The target was a class I glutamine amidotransferase.

Target sequence: MPMETKCVVVDNYDSFTYNLVHLIKEIGADVTVVRNDGFRLEELAAFDRIVLSPGPGIPSEAGLLEEVIRHYAGVRPILGVCLGHQAIAEVFGARLSNLPDVFHGVSTAVKRLADTPLFAGLPERFPVGRYHSWIVERESMPDCLEITAESCEGLVMALHHRTYNIHGIQFHPESVLTPDGKRIMANWLNI

Starting minibinder: MSERERRLRQQRAALEIAEEYFEYYRRFKGGKEEFPNSDEILRMAREGYSVEEIIEVLEDLAEEYRGDPEVQSFILAIIELLQRILQ

The two are predicted to dock like this:
Amino acid sequence: MPMETKCVVVDNYDSFTYNLVHLIKEIGADVTVVRNDGFRLEELAAFDRIVLSPGPGIPSEAGLLEEVIRHYAGVRPILGVCLGHQAIAEVFGARLSNLPDVFHGVSTAVKRLADTPLFAGLPERFPVGRYHSWIVERESMPDCLEITAESCEGLVMALHHRTYNIHGIQFHPESVLTPDGKRIMANWLNI
Amino acid sequence: MSERERRLRQQRAALEIAEEYFEYYRRFKGGKEEFPNSDEILRMAREGYSVEEIIEVLEDLAEEYRGDPEVQSFILAIIELLQRILQ
Repeated sequence: MPMETKCVVVDNYDSFTYNLVHLIKEIGADVTVVRNDGFRLEELAAFDRIVLSPGPGIPSEAGLLEEVIRHYAGVRPILGVCLGHQAIAEVFGARLSNLPDVFHGVSTAVKRLADTPLFAGLPERFPVGRYHSWIVERESMPDCLEITAESCEGLVMALHHRTYNIHGIQFHPESVLTPDGKRIMANWLNI
Repeated sequence: MSERERRLRQQRAALEIAEEYFEYYRRFKGGKEEFPNSDEILRMAREGYSVEEIIEVLEDLAEEYRGDPEVQSFILAIIELLQRILQ
């Protein structure tokens, strides 16, 4: 049989984690799910790629979420979605702030910024689904991270590490509100 | 591909998704709770109900569960998953 990429999804107790799992499987990767508090850190070395799921609350309270990033940065490709994106930013020194307006399944456009293979084949602006009340503070962004997309009001919507294969997206590629979500995930699987 | 072929592929996809999703839900609940009405939904998928018809039943179920936000969120999640079949 052809080899399939082995992905592990660190589930941050999100009711939509399976939708993300299903999307990754649909593209052709093999997916294993672990809860953010239900594994030993070194066990993730068995996988080719790490996906950090959405979830409630803040990254520092999400089990081993931030420890995974610290341990596997530069060792394994990492994609963080929503909470996972915020965790990447926080581990590398950015701060989070709470939004005055909460996004409860809202479709908005994002604008691409720095060039990234993650968005290959997408237009300059594309619609995304947003389900968040926290954001990464733009002015706290460390030099090692680069912003790759922003909202119309200038909020950080995607980032990557300048050296390591680490990408974060604030929006939900698994949502019906993100029509290009499959393309984005397929792009990431090929980075 | 013909419309009939597309519809049949959608129905098979819906059955596979429902089976996998209900197993995921059961594991999320520690093996102690089944997804609400899962047997009826699986029967609809096996009997060839359209994806749209299955979504309608799940939407009614989500409204029925307004008093249980955790369970309602899982119902909403499978609705979105099935909606992607129609995209």

All structures and binding effects described here were computed, and would need confirming by experiment.

## Mutant 1

E20V with E80V made a much poorer predicted binder than the starting design. Binder E20, on helix 1, had hydrogen-bonded to target Y18 and rested against it. Binder E80, on helix 4, had lain against target F16 and V176 and hydrogen-bonded to target Y131. Valine's side chain can form neither bond, a plausible cost, but the mutant could not be placed reliably on the target.

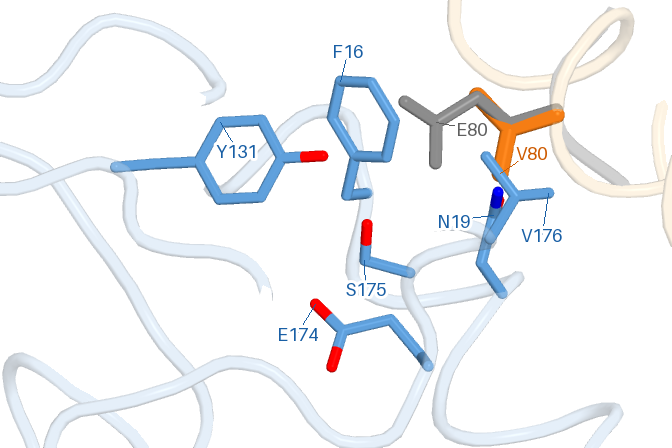
E80V overlaid on the earlier pose near target F16, Y131 and V176, with the old side chain in gray, the new one in orange and target residues in blue. Dashes in these pictures mark polar contacts in a single prediction; the discussion ignores those that don't recur across predictions.

## Mutant 2

Y24F alone was predicted to be severely damaging. Binder Y24, on helix 1, had leaned on target Y18. Phenylalanine keeps the ring and lacks only the hydroxyl, so that contact did not explain the loss, and the mutant's own binding position was too uncertain to interpret.

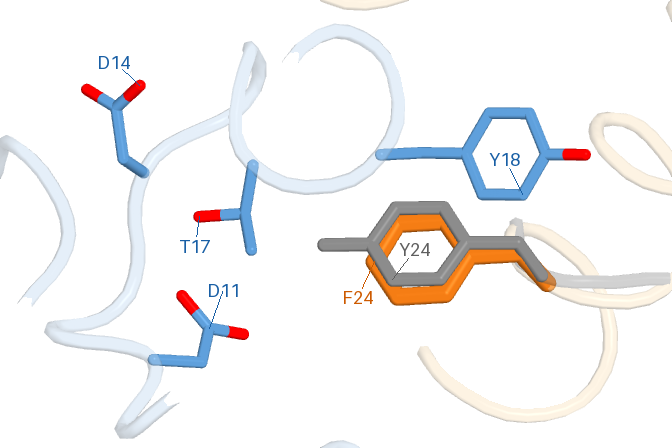
Y24F overlaid on the earlier pose, near target D14, T17 and Y18.

## Mutant 3

Combining F28W, A77F, E80D and Q87V gave a far poorer predicted binder. Binder F28 had touched target R35, binder A77 and E80 had both met target F16, and binder Q87 had hydrogen-bonded to the backbone of target V176. No dependable complex emerged to show what replaced these contacts. A phenyl ring may have been too large for the alanine's place, although its effect was not isolated.

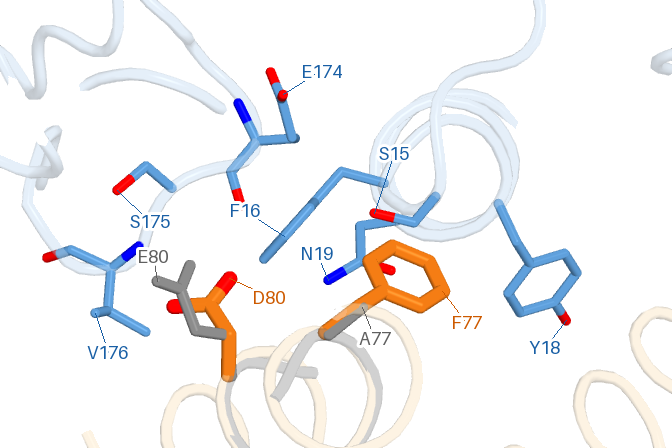
E80D and A77F overlaid on the earlier pose, near target F16, N19, S175 and V176.

## Mutant 4

E80L was predicted to be damaging. Leucine still touched target F16, but lost the glutamate's contact with target V176 and its hydrogen bond to target Y131. Binder Q87 also lost its bond to the target V176 backbone. Hydrophobic contact alone seemed insufficient at a site that also offers polar partners.

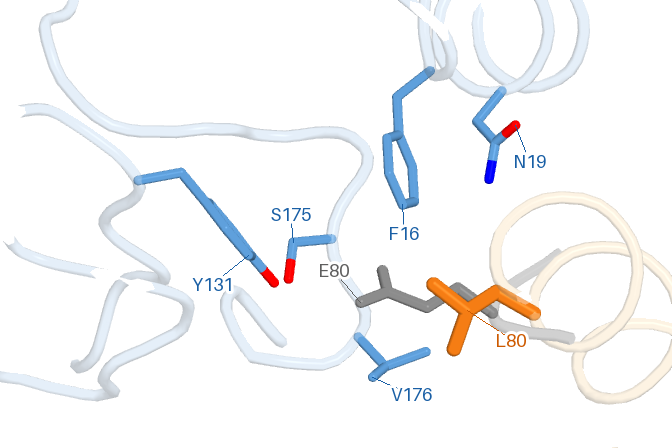
E80L beside target F16, Y131 and V176.

## Mutant 5

With A77H, the design became a poorer predicted binder. Histidine kept this helix 4 position's contact with target F16 and its backbone hydrogen bond to target N19. It also touched target S15 and hydrogen-bonded to that residue's side chain and backbone. Elsewhere, however, binder F28 left target R35 and binder Q87 lost its bond to target V176, suggesting that fitting the larger residue disturbed other parts of the interface.

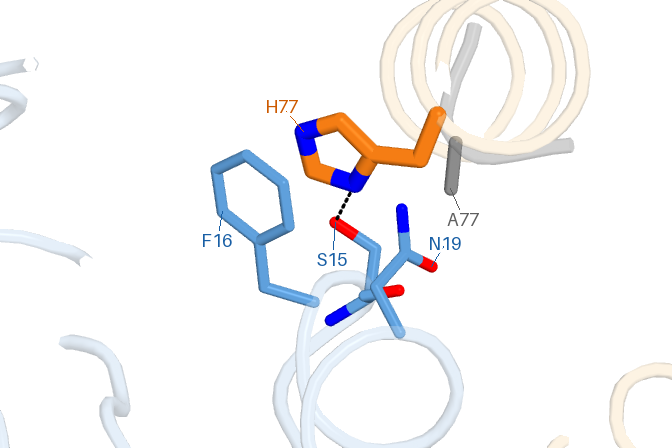
A77H beside target S15, F16 and N19.

## Mutant 6

The pair Y21W and R84H was predicted to be highly damaging. Binder Y21, on helix 1, had sat against target Y18, while binder R84, on helix 4, had only grazed target L23, E26 and the loop from P173 to V176. The bulkier indole or the loss of arginine's reach and charge could have mattered, but the modelled complex was too uncertain to say.

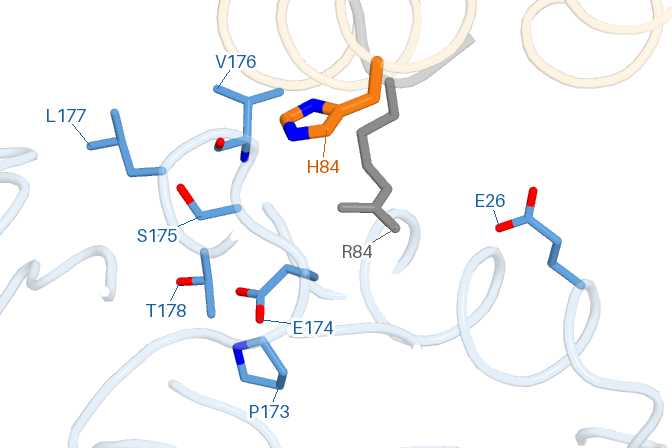
R84H overlaid on the earlier pose, near target E26, E174 and V176.

## Mutant 7

I17E yielded a poorer predicted binder. The glutamate, on helix 1, kept isoleucine's contact with target H22 and added a hydrogen bond to it, and binder E80 gained a bond to target S175. These gains did not explain the result. Partly shielding a new charge from water may have cost more than the bonds returned.

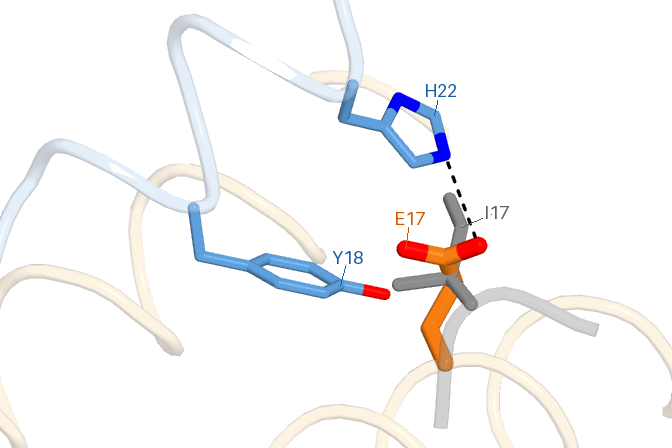
I17E beside target Y18 and H22.

## Mutant 8

Q10E was predicted to be advantageous, and this mutant became the best design so far. Neither glutamine nor glutamate at this helix 1 position made lasting contact with the target, so direct contacts offered no explanation. The added charge may have acted indirectly, on the helix or over a distance.

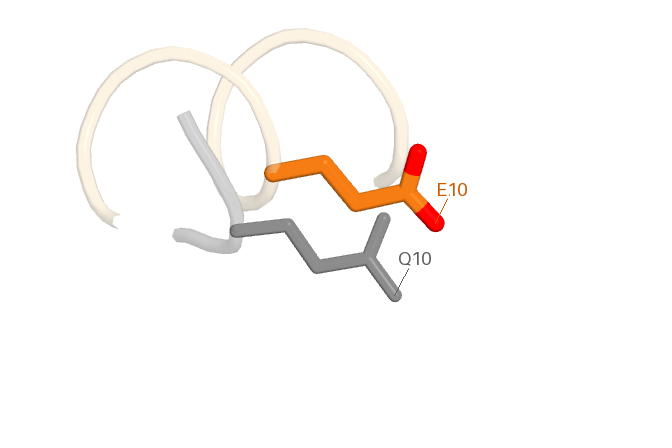
Q10E, with no target residue near enough to be drawn.

## Mutant 9

Adding E20D, R27E, Y65N and A77G to the Q10E design produced a much poorer predicted binder. Binder D20 touched target Y18 without the longer glutamate's hydrogen bond, and binder position 27 lost its backbone bond to target R35. Binder G77 kept the backbone bond to target N19 but no longer met target F16. Binder R84 traded a salt bridge with target E26 for a bond to the target E174 backbone, while binder position 65 stayed out of the interface. Any of these losses, or glycine's tendency to loosen a helix, could have contributed.

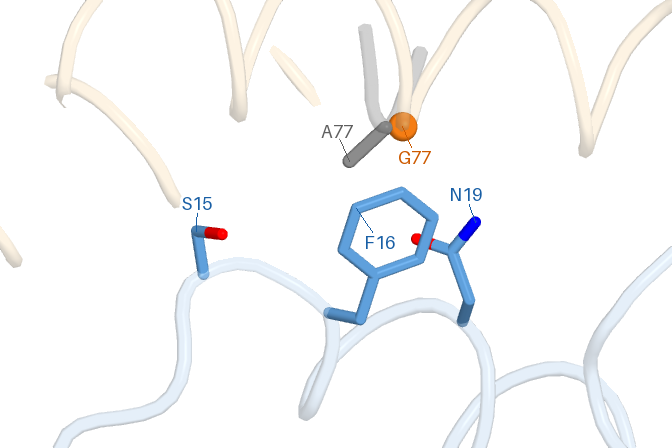
A77G beside target S15, F16 and N19.

## Mutant 10

On its own, A77V was predicted to be very damaging. The binder's alanine had fitted against target F16, with its backbone bonded to target N19, whereas the valine mutant had no trustworthy binding position. Together with A77H, this suggested little room for a larger side chain. Valine also suits a helix less well than alanine.

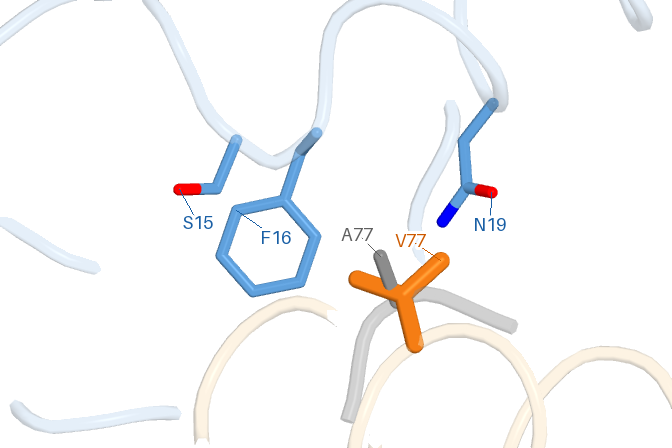
A77V beside target S15, F16 and N19.

## Mutant 11

R27E with E80D gave a better predicted binder, and both joined Q10E in the best design so far. Binder E27 retained the backbone hydrogen bond to target R35. Binder D80 gave up the bond to target Y131 but stayed against target F16 and V176, and it now touched target S175 and hydrogen-bonded to both S175 and the V176 backbone. Binder E20, A77 and Q83 gained packing against target Y18, S15 and V176, respectively. The shorter acid appeared to suit this target loop, though the gain could not be assigned to either mutation alone.

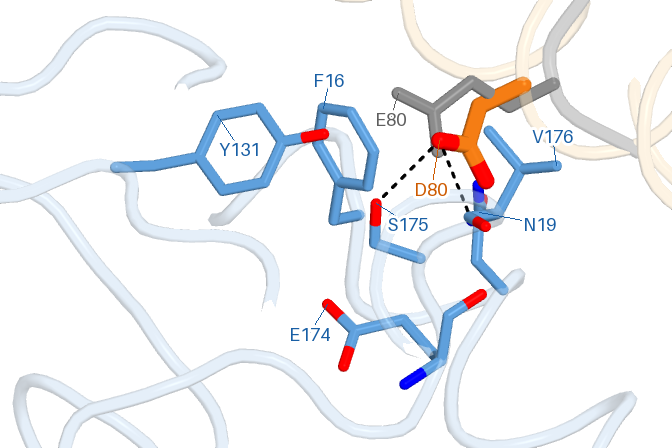
E80D beside target F16, Y131, S175 and V176.

## Mutant 12

N37G and Q83M were predicted to be tolerated, with essentially no change, and were not carried forward. Binder position 37, in a loop, had no persistent target contact before or after. Binder M83, on helix 4, rested on target V176 as glutamine had, so that contact apparently did not need an amide.

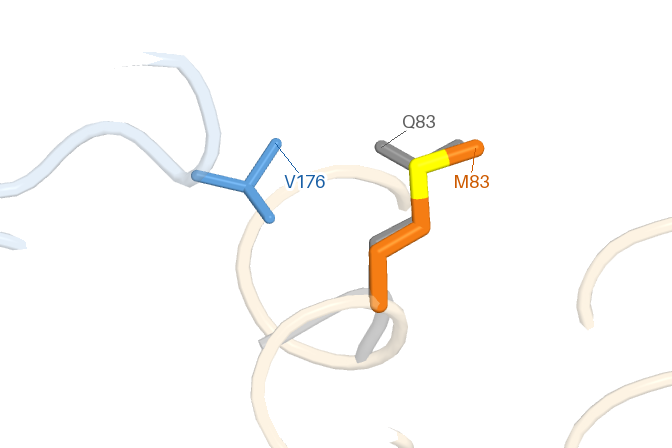
Q83M beside target V176.

## Mutant 13

The set Y24F, K32E, R46E and D80E was predicted to be strongly damaging. Binder F24 stayed against target Y18 but lacked the hydrogen bond to the target D14 backbone that tyrosine made in the best design so far. Binder E80 returned to target Y131, losing the aspartate's bonds to target S175 and V176. Binder A77 also parted from target S15, and binder Q83 and Q87 from target V176. A looser hold on the target's loops was a plausible cause, although the charge reversals at binder positions 32 and 46, outside the interface, could not be excluded.

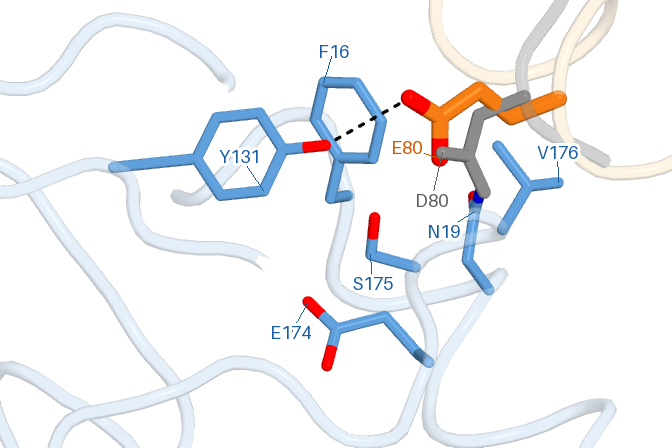
D80E beside target F16, Y131, S175 and V176.

## Mutant 14

E20A, Y24E, F28Y and L81I together made a far poorer predicted binder. Binder E20, Y24 and L81 had all pressed on target Y18, with L81 also reaching target N19 and H22, and binder F28 had met target Y13. The new contacts could not be modelled with confidence. Changing so much of the surface around target Y18 at once may have spoiled the fit to its ring.

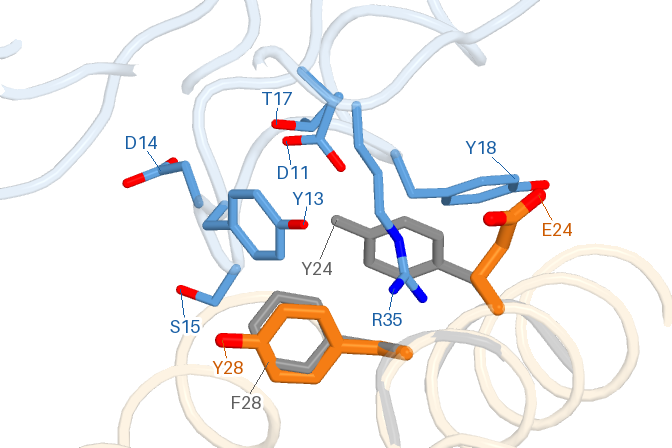
Y24E and F28Y overlaid on the earlier pose, near target Y13, D14 and Y18.

## Mutant 15

E27R paired with S73Y was predicted to be severely damaging. Binder S73, on helix 4, had hydrogen-bonded to target S15 through both backbone and side chain. Tyrosine replaced those bonds with packing against target S15, F16 and Y131. Binder R27 lost the backbone bond to target R35 and only brushed it. Because arginine had been present in earlier leading designs, S73Y was the likelier cause, though it was not tested alone.

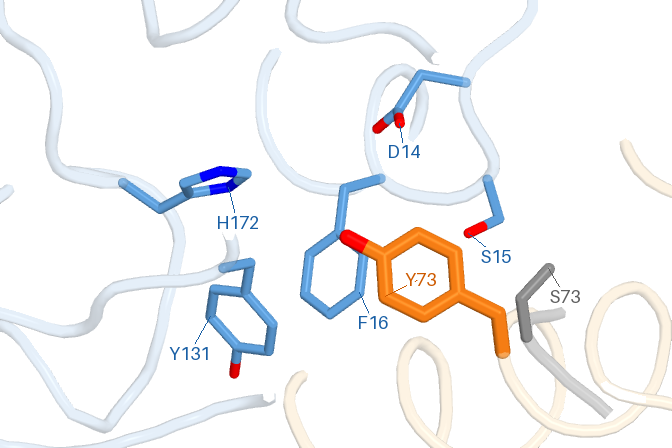
S73Y beside target S15, F16 and Y131.

## Mutant 16

With A18L, Y24F, Y65N and V71F, the design became a better predicted binder, and all four were kept in the best design so far. Binder F24 lost the hydrogen bond to the target D14 backbone but lay against target S15 and T17 as well as Y18. Binder F28 gained contact with target D14, while binder A77 lost target S15 and binder L81 lost target H22.

Binder positions 18, 65 and 71 had no stable target contact before or after. Since Y24F had been predicted to be very damaging alone and as part of mutant 13, its effect seemed to depend on its surroundings. The accompanying mutations may have adjusted the binder's own packing, but none could be credited individually.

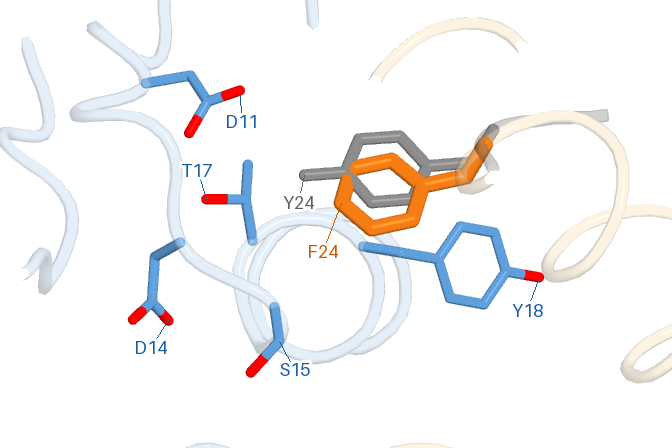
Y24F beside target D14, S15, T17 and Y18.

## Mutant 17

Y21W alone was predicted to be highly damaging and was not kept. Binder Y21 had rested on target Y18 and hydrogen-bonded to the target S15 backbone. As with mutant 6, no reliable complex was obtained. Tryptophan is larger and lacks the hydroxyl, so it may have fitted this site poorly.

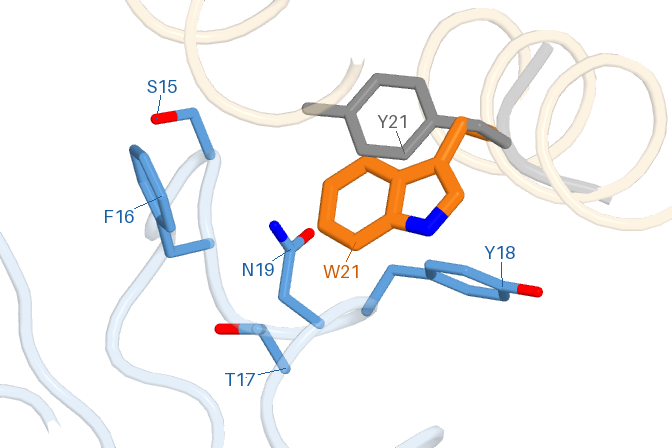
Y21W overlaid on the earlier pose, near target S15, T17 and Y18.

## The resulting design

Mutant 16 was the best overall, a much better predicted binder than the start, with a confidently modelled interface. It carried Q10E, A18L, Y24F, R27E, Y65N, V71F and E80D.

Final sequence: MSERERRLREQRAALEILEEYFEFYREFKGGKEEFPNSDEILRMAREGYSVEEIIEVLEDLAEENRGDPEFQSFILAIIDLLQRILQ

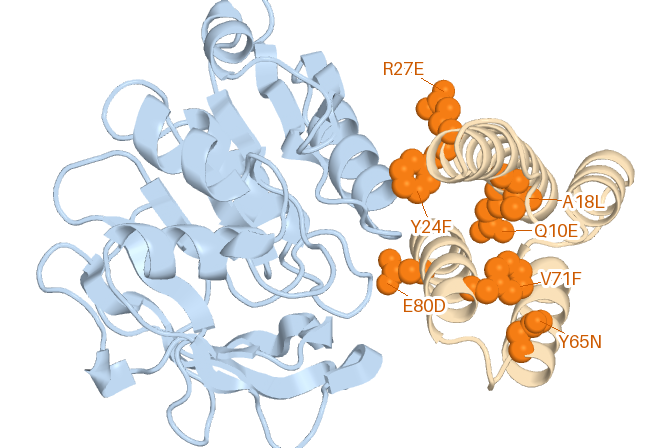
The whole final complex, with the target in pale blue, the binder in pale orange and side chains that differ from the start as orange spheres.

## What this target wants from a binder

The predictions favored surrounding target Y18 with binder E20, Y21 and F24 from helix 1 and L81 from helix 4, combining a hydrogen-bonding acid with aromatic and aliphatic packing. Tyrosine was preferred to tryptophan at binder position 21, and phenylalanine at 24 was favored only alongside the other mutations of mutant 16. Binder F28 extended this surface to target Y13 and D14.

Along helix 4, they favored small residues facing target S15 and F16: a hydrogen-bonding serine at 73 and alanine at 77, with binder F74 also resting on target S15. Binder position 80 did best with an acid, and the leading designs used aspartate to bond with target S175 and the V176 backbone. Binder Q83, R84 and Q87 gathered around target V176, with methionine tolerated at 83, and R84 formed a salt bridge with target E26.

The predictions argued against larger residues at binder position 77, leucine at 80 and glutamate at 17. Combined mutants also cast doubt on tyrosine at 73, glycine at 77 and shorter side chains at 20. Extra hydrogen bonds did not by themselves make a better predicted binder, whereas a mutation outside the interface could.